# Engineering a nanobody against ribosomal-protein-alanine acetyltransferase

The target is ribosomal-protein-alanine acetyltransferase from Sphingosinicella.

Target sequence: MRHYRPVMIDDVPALAALMSRAFDPQYGEGWNGSQLLGTLAMSGTRAEIAVADGVPVGFALTRLAADDCELLLIAVDPSRSGQGIGTELLKRSIDLAKHAQVRRMFLEVRTGNNAARGLYERYGFICVGQRKDYYVGENHLRFDAMTMSLTL

Starting nanobody, numbered sequentially along the chain: QVQLQESGGGLVQAGGSLRLSCAASEHTSNIRIMGWFRQAPGKEREFVAAIILRGGSTYYADSVKGRFTISRDNAKRTQYLQMSSLKPEDTAVYYCAAGGRRYLGYAGSFFDYWGQGTQVTVSS

Folding the sequences together gives this model.
């Protein structure tokens, strides 16, 4: 009994909790609730949530600007990994961008995140750049990101 | 329809405190979120604080956490931003905001209504 819907304002506390579970803190990729809410306050932002058995298990956040859509993040509860939730959230984000008639999607992903990179590549994203020391993790460690793009 | 009016801004010395108020022009049961944003000259408007009315969850930008407190008085349709330990970097025009949308999908923001802004100046 899994379904997908737009994010509601009342979801924000649960999404913040999901963020703390979905990302290993050593890489500095996760957002706290204030970062999430600050982004959701900006115009052009879209978000969808995956709910299983009444419980939030994933979400995706995008931002539309001019001819582009940026996929800001996809988060999936690790207890639900391998169930196609991330894939469905990505597909829905791409469909949202197509309906908005933008020309391209962009994203950043940590270079070492092979699972996420594989997913994006399967859906036609290609590497178009790198950002050195993009993520600031624990113990002063920094991690590179790659910028990927999908032409719509 | 809903109009927001800020008050309580002014000049204050570093280390000082200030309380901003934001009154709504009419009572509405449809407001779901209230918040504060600020904009310094030459910079983009940035999130400061928000309160989600159902459940009362509060959120603060990292730059103000521990120094600012958002609250509201439902009976008076008024929200407040208590600012303490003010720094010159807090100098900005502060905007009150509110929104009644359940879903994010329309304008791409939960905040539909904006005040005119009130100046806060923190001298060193």
């Amino acid at each position: 009994m899994r379904h997908y819907r737009p994010v509601m304002i009342d979801d924000v506390p649960a999404l913040a909790a999901l963020m703390s579970r979905a990302f290993d803190p050593q890489y500095g990729e996760g957002w706290n609730g204030s970062q999430l809410l600050g982004t959701l306050a900006m115009s052009g932002t879209r978000a969808e949530i995956a709910v299983a058995d009444g419980v939030p298990v994933g979400f995706a956040l995008t931002r539309l600007a001019a001819d582009d859509c940026e996929l800001l993040l996809i988060a999936v509860d690790p207890s639900r990994s391998g169930q196609g939730i991330g894939t469905e959230l990505l597909k829905r984000s791409i469909d949202l961008a197509k309906h908005a008639q933008v020309r391209r999607m962009f994203l950043e992903v940590r270079t070492g995140n092979n699972a996420a990179r594989g997913l994006y590549e399967r859906y036609g994203f290609i590497c178009v750049g790198q950002r050195k020391d993009y993520y600031v993790g624990e113990n002063h460690l920094r991690f590179d990101a790659m910028t990927m793009s999908l032409t719509l | 329809q809903v109009q927001l009016q800020e008050s309580g801004g002014g000049l204050v010395q570093a280390g000082g405190s200030l309380r901003l108020s934001c009154a709504a022009s009419e009572h509405t049961s449809n407001i779901r979120i209230m918040g504060w944003f600020r904009q310094a000259p030459g910079k983009e408007r940035e999130f400061v604080a928000a309160i989600i009315l159902r459940g009362g969850s509060t959120y603060y930008a990292d730059s103000v956490k521990g120094r600012f407190t958002i609250s509201r008085d439902n009976a008076k349709r008024t929200q407040y931003l208590q600012m303490s330990s003010l720094k010159p970097e807090d100098t900005a025009v502060y905007y009150c905001a509110a929104g009644g949308r359940r879903y994010l999908g329309y304008a791409g923001s939960f905040f539909d209504y904006w005040g005119q802004g009130t100046q806060v100046t923190v001298s060193s």

All structures and binding outcomes here come from computation, and none has been measured.

## CDR1, CDR2 and the middle of CDR3

Round 1 makes the nanobody replacements Ile33Phe and Gly108Leu. Ile33 in CDR1 rests against target Ile9 and Leu37, while Gly108 in CDR3 skims target Met42 through Arg46. Computed binding goes down sharply, so the starting design remains the template, the best design so far. No reliable pose emerges, and either larger side chain might crowd the interface.

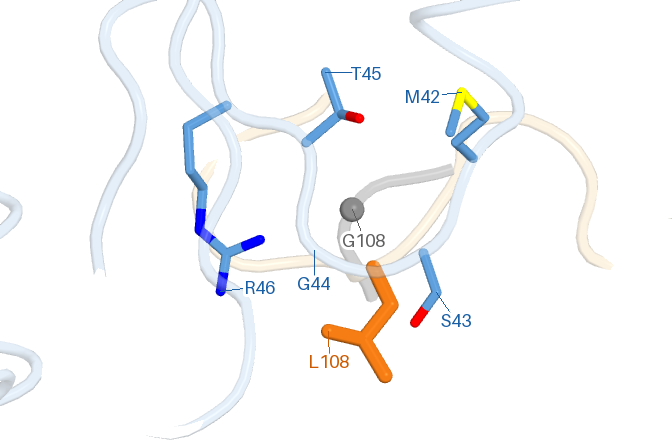
Gly108Leu is shown with the old residue in gray, the new in orange and target Met42 through Arg46 in blue. These views use one predicted model apiece and draw its polar contacts as dashes; the text follows the consensus of the predictions, so the two can differ.

Round 2 tries Ser109Gly, removing a side chain that touches target Ala41 and hydrogen-bonds to its backbone. Computed binding holds steady, and the template stays. Gly109 forms a backbone hydrogen bond with target Leu40, which may offset the loss.

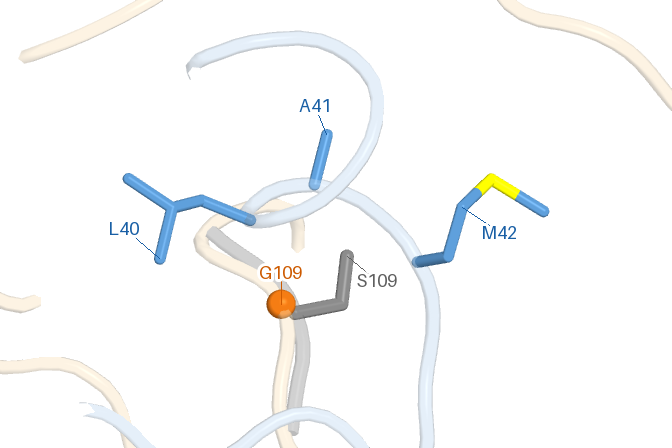
Ser109Gly is shown with target Leu40, Ala41 and Met42.

Round 3 combines Tyr106Arg, at a residue grazing target Arg46, with Ser109Tyr, beside target Ala41. The modelled interaction is essentially unchanged, and neither is kept. Arg106 gains a backbone-mediated hydrogen bond with target Arg46, while Tyr109 trades serine's hydrogen bond for packing along target Ala41 through Ser43, apparently an even exchange.

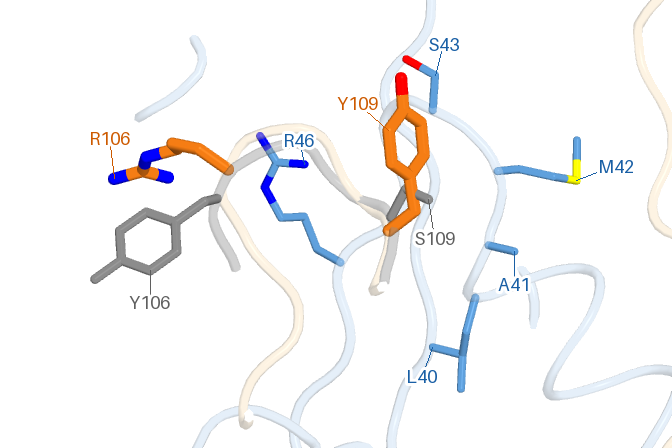
Tyr106Arg and Ser109Tyr appear beside target Leu40 through Ser43 and Arg46.

Round 4 pairs Tyr59Asn with Ser109Leu. Tyr59 in CDR2 covers target Val12, Gly33, Ser34 and Leu37, and Ser109 meets target Ala41. The variant is a far poorer predicted binder and is dropped. It has no dependable pose, though losing a broad ring against the target's helices is a plausible cause.

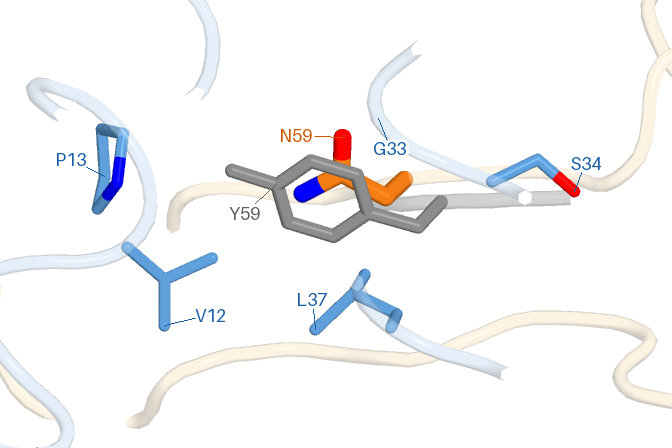
Tyr59Asn is shown with target Val12, Gly33, Ser34 and Leu37.

## CDR3 along the target's helix and strands

Round 5 introduces Arg101Pro and Phe111Tyr. Arg101 brushes target Ile9, and Phe111 lies against target Ala41. Computed binding goes up, and both enter the template. Tyr111 keeps that packing and adds a hydrogen bond to the backbone of target Leu37, while Pro101 makes no lasting contact. The hydroxyl may anchor the loop and proline may stiffen it, but their contributions cannot be separated.

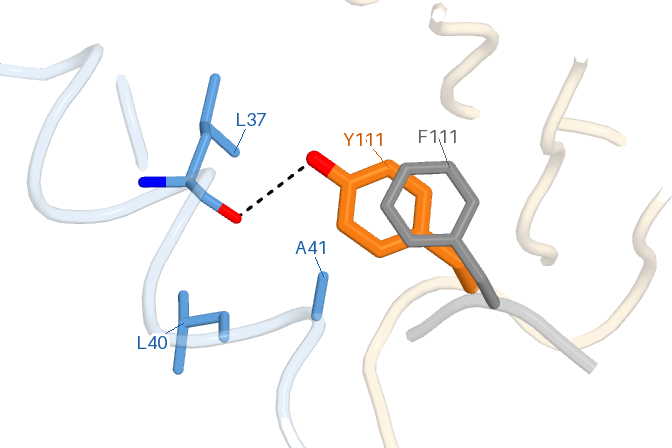
Phe111Tyr is shown with target Leu37, Leu40 and Ala41.

Round 6 tests Leu104Gly. The leucine contacts target Leu40, Thr45, Arg46 and Ala47 and shares a backbone hydrogen bond with target Val7. The modelled interaction gets stronger, so Gly104 is carried forward. It has no persistent contact itself, but neighbouring Tyr103 now hydrogen-bonds to the backbone of target Thr45. A small, flexible residue probably lets the loop settle differently.

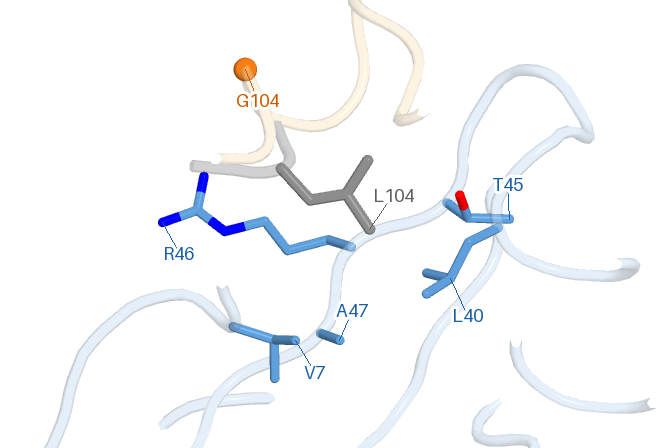
Leu104Gly appears with target Val7, Leu40 and Thr45 through Ala47.

Round 7 makes Pro101Ile and Ser109Tyr. Pro101 lightly touches target Met8 and Ile9, as Ser109 does target Leu40 and Ala41. Computed binding goes down steeply, and both are discarded. Tyr109 hydrogen-bonds to the backbone of target Val7, Ile101 finds no stable partner, and binder Tyr103 leaves target Thr45. Since Tyr109 is tolerated in round 3, the cause may be proline's loss or the changed loop around the tyrosine.

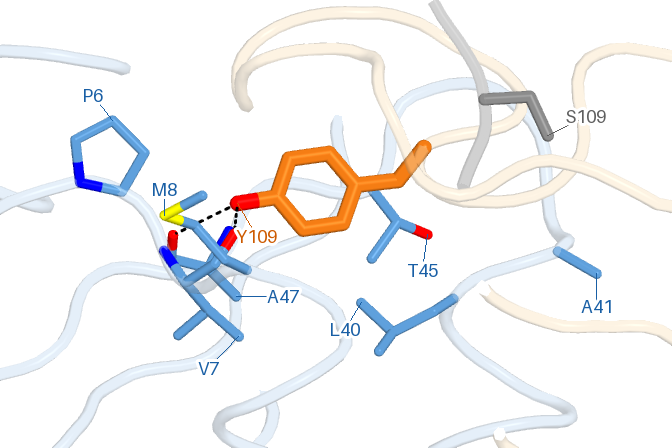
Ser109Tyr is shown with target Val7, Leu40, Ala41 and Thr45.

## The surface around target Ile9, Leu37 and Leu40

Round 8 combines Ile33Tyr and Tyr59Ile. Both original residues contact target Leu37, with Ile33 also reaching target Ile9 and Tyr59 target Val12 and Gly33. The result is a much poorer predicted binder and is set aside. Its pose is uncertain, so crowding at binder position 33 and loss of the ring at 59 both remain possible causes.

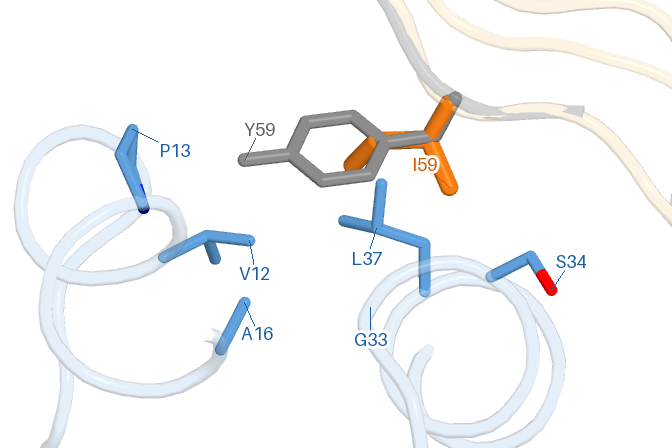
Tyr59Ile is overlaid on the earlier design's pose, near target Val12, Gly33 and Leu37.

Round 9 tries Gly105Trp and Phe110Val. Gly105 skirts target Thr45 and Arg46, while Phe110 nestles among target Met8, Ile9, Val12, Leu37 and Leu40. The modelled interaction gets much weaker, and the template stands. Trp105 reaches target Arg46, Glu48 and Leu96, but Val110 packs only against target Ile9 and Leu40. Valine may underfill this hydrophobic patch, or tryptophan may displace the loop.

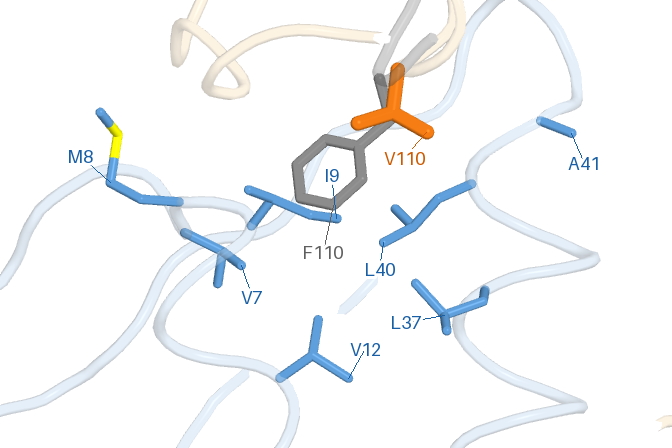
Phe110Val is shown with target Met8, Ile9, Val12, Leu37 and Leu40.

Round 10 introduces Ile33Ala and Thr58Arg. Ile33 sits against target Ile9 and Leu37, whereas Thr58 in CDR2 has no regular target contact. This is a better predicted binder and becomes the template. Ala33 retains target Ile9, Arg58 makes no consistent contact, and binder Arg32 and Ile52 now pack against target Asp10. Alanine may make room for this shift, or arginine may contribute favorable charge; neither is tested alone.

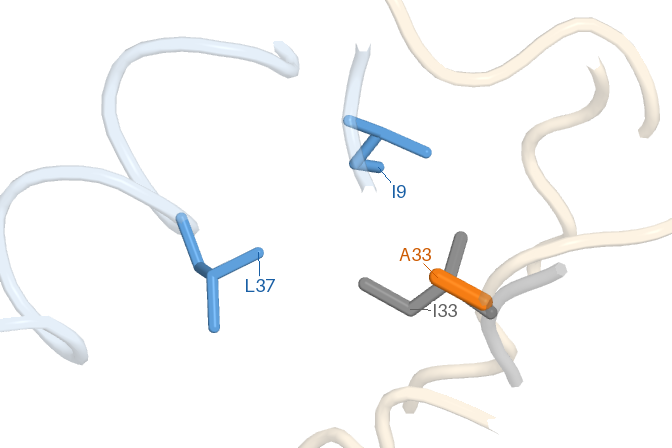
Ile33Ala appears beside target Ile9 and Leu37.

Round 11 tests Tyr59Asn alone, where the ring lies across target Gly33 and Leu37. Computed binding goes down a long way, so tyrosine stays. Asn59 reaches only target Leu37, suggesting that a short polar group cannot cover this helical surface as a flat ring does.

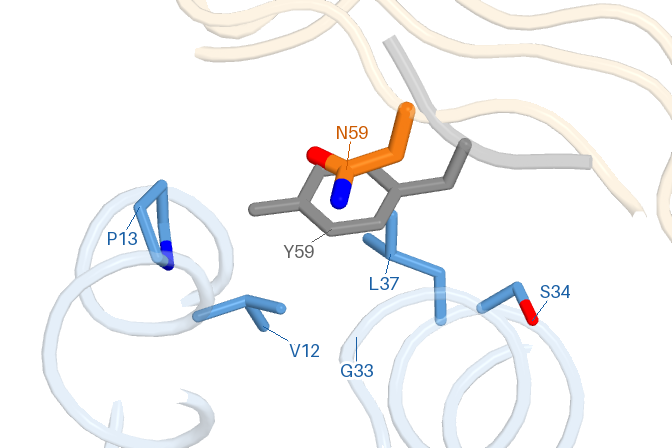
Tyr59Asn is drawn with target Val12, Pro13, Gly33, Ser34 and Leu37.

Round 12 pairs Gly99Glu with Tyr111Thr. Gly99 grazes target Ile9, while Tyr111 contacts target Ile9, Leu40 and Ala41 and hydrogen-bonds to target Leu37. A far poorer predicted binder results and is not kept. No trustworthy pose is available, but charge beside a hydrophobic patch and loss of the ring could each be costly.

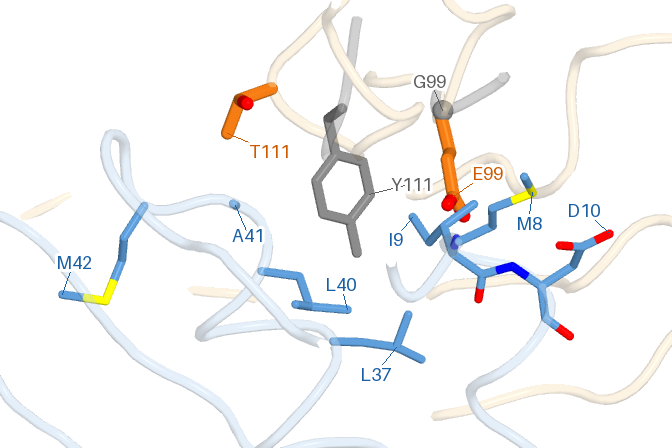
Tyr111Thr and Gly99Glu are overlaid on the earlier design's pose, near target Ile9, Leu37, Leu40 and Ala41.

Round 13 makes Tyr59Met, again over target Gly33 and Leu37. The modelled interaction gets far weaker, and tyrosine is retained. Methionine keeps both contacts and adds target Val12 and Pro13, yet hydrogen bonds from binder Tyr60 to target Ser34 and binder Gly108 to target Gly44 disappear. The rigid ring may position the nanobody in a way that extra contacts cannot replace.

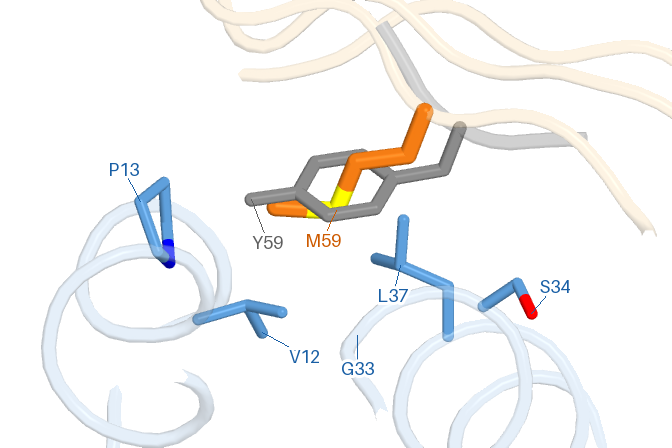
Tyr59Met is shown with target Val12, Pro13, Gly33 and Leu37.

## CDR3 and the CDR2 edge

Round 14 combines Tyr103Met and Gly104Tyr. Tyr103 leans on target Pro6, and Gly104 just reaches target Thr45 and Arg46. Computed binding goes down, leaving the template unchanged. Met103 still meets target Pro6 and Tyr104 packs against target Arg46, but binder Phe110 loses target Ile9. This fits a preference for glycine at 104, although methionine may share responsibility.

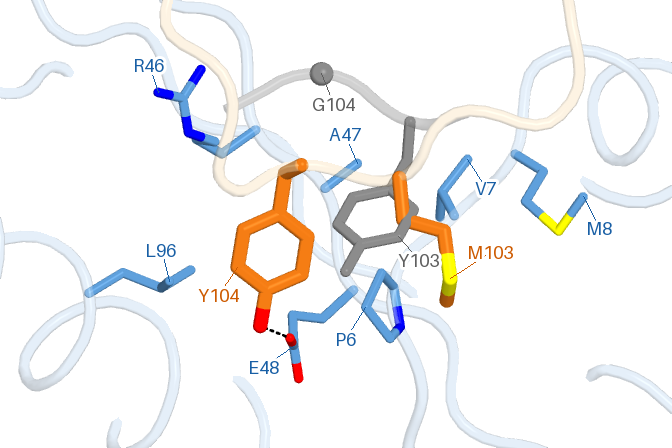
Gly104Tyr and Tyr103Met appear with target Pro6 through Met8 and Arg46 through Glu48.

Round 15 tries Arg54Lys and Gly105Ser. Arg54 in CDR2 forms a salt bridge with target Asp10, and Gly105 brushes target Gly44 through Arg46. The variant is a comparable predicted binder and is not adopted. Lys54 loses the bridge, while Ser105 and Gly104 gain backbone hydrogen bonds with target Thr45 and Arg46, respectively, perhaps in compensation.

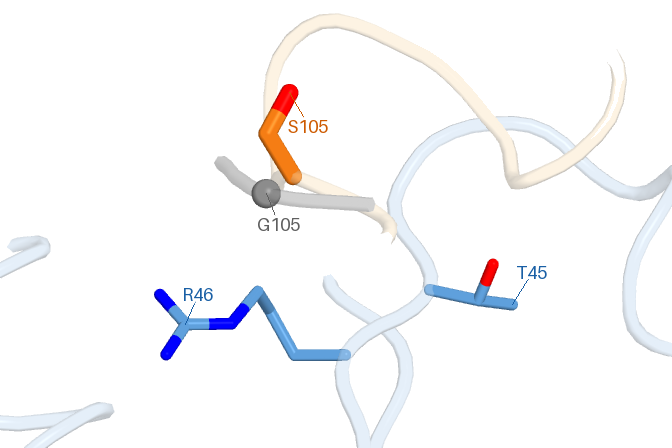
Gly105Ser is shown with target Thr45 and Arg46.

Round 16 introduces Ser109Thr and Phe110Trp. Ser109 touches target Ala41, while Phe110 contacts target Val7, Ile9, Leu40 and Thr45. Computed binding goes down heavily, and neither is kept. Trp110 spreads to target Arg46 and Ala47, but its backbone hydrogen bond with target Leu40 is gone, and Thr109 has no stable contact. Added bulk at either position may push the loop out of place.

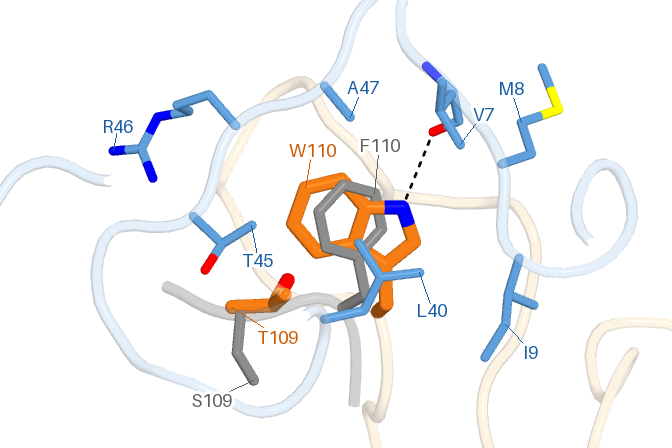
Phe110Trp and Ser109Thr appear with target Val7 through Ile9, Leu40 and Thr45 through Ala47.

Round 17 makes Gly99Asp and Tyr111Val. Gly99 borders target Ile9, and Tyr111 engages target Ile9, Leu37, Leu40 and Ala41. The modelled interaction gets much weaker, so the template stays. Asp99 presses against target Ile9, while Val111 retains only target Ala41 and lacks the hydrogen bond. As in round 12, misplaced charge, the missing tyrosine or both could be responsible.

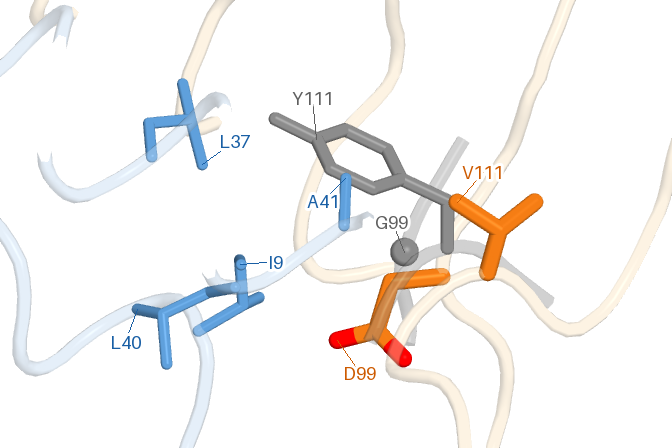
Tyr111Val and Gly99Asp are shown with target Ile9, Leu37, Leu40 and Ala41.

## The whole interface

The best design is the template from round 10, carrying Ile33Ala, Thr58Arg, Arg101Pro, Leu104Gly and Phe111Tyr. It is a far better predicted binder than the starting nanobody, and its interface is modelled with confidence.

Final sequence: QVQLQESGGGLVQAGGSLRLSCAASEHTSNIRAMGWFRQAPGKEREFVAAIILRGGSRYYADSVKGRFTISRDNAKRTQYLQMSSLKPEDTAVYYCAAGGPRYGGYAGSFYDYWGQGTQVTVSS

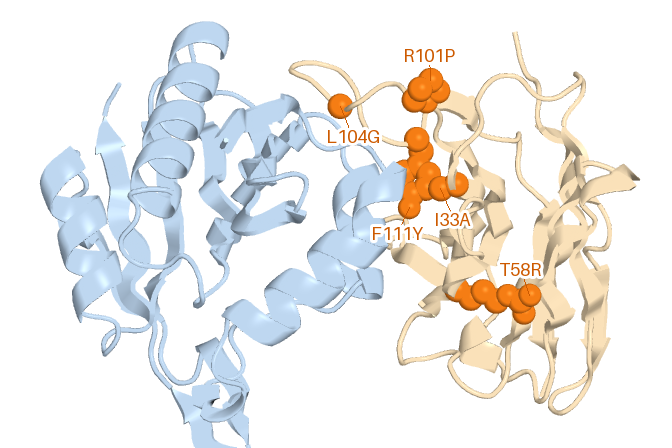
The final complex shows the target in pale blue and the binder in pale orange, with side chains that differ from the start as orange spheres.

The predictions favor aromatic side chains over the hydrophobic surface formed by target Ile9, Leu37, Leu40 and Ala41. Binder Tyr59 has the clearest support, from single replacements. Paired replacements also point to Phe110 and Tyr111, which combine packing with hydrogen bonds to the target backbone. Framework Phe37, Phe47 and Trp114 add untested packing, and binder Arg32 and Arg54 form salt bridges with target Asp10.

Around this core, the predictions favor glycine at binder position 104 and, less certainly, alanine at 33 and proline at 101. They argue against asparagine or methionine at 59. On the weaker evidence of paired replacements, they also discourage aromatic bulk at 33, acidic residues at 99, a smaller or larger side chain at 110 and loss of the ring at 111.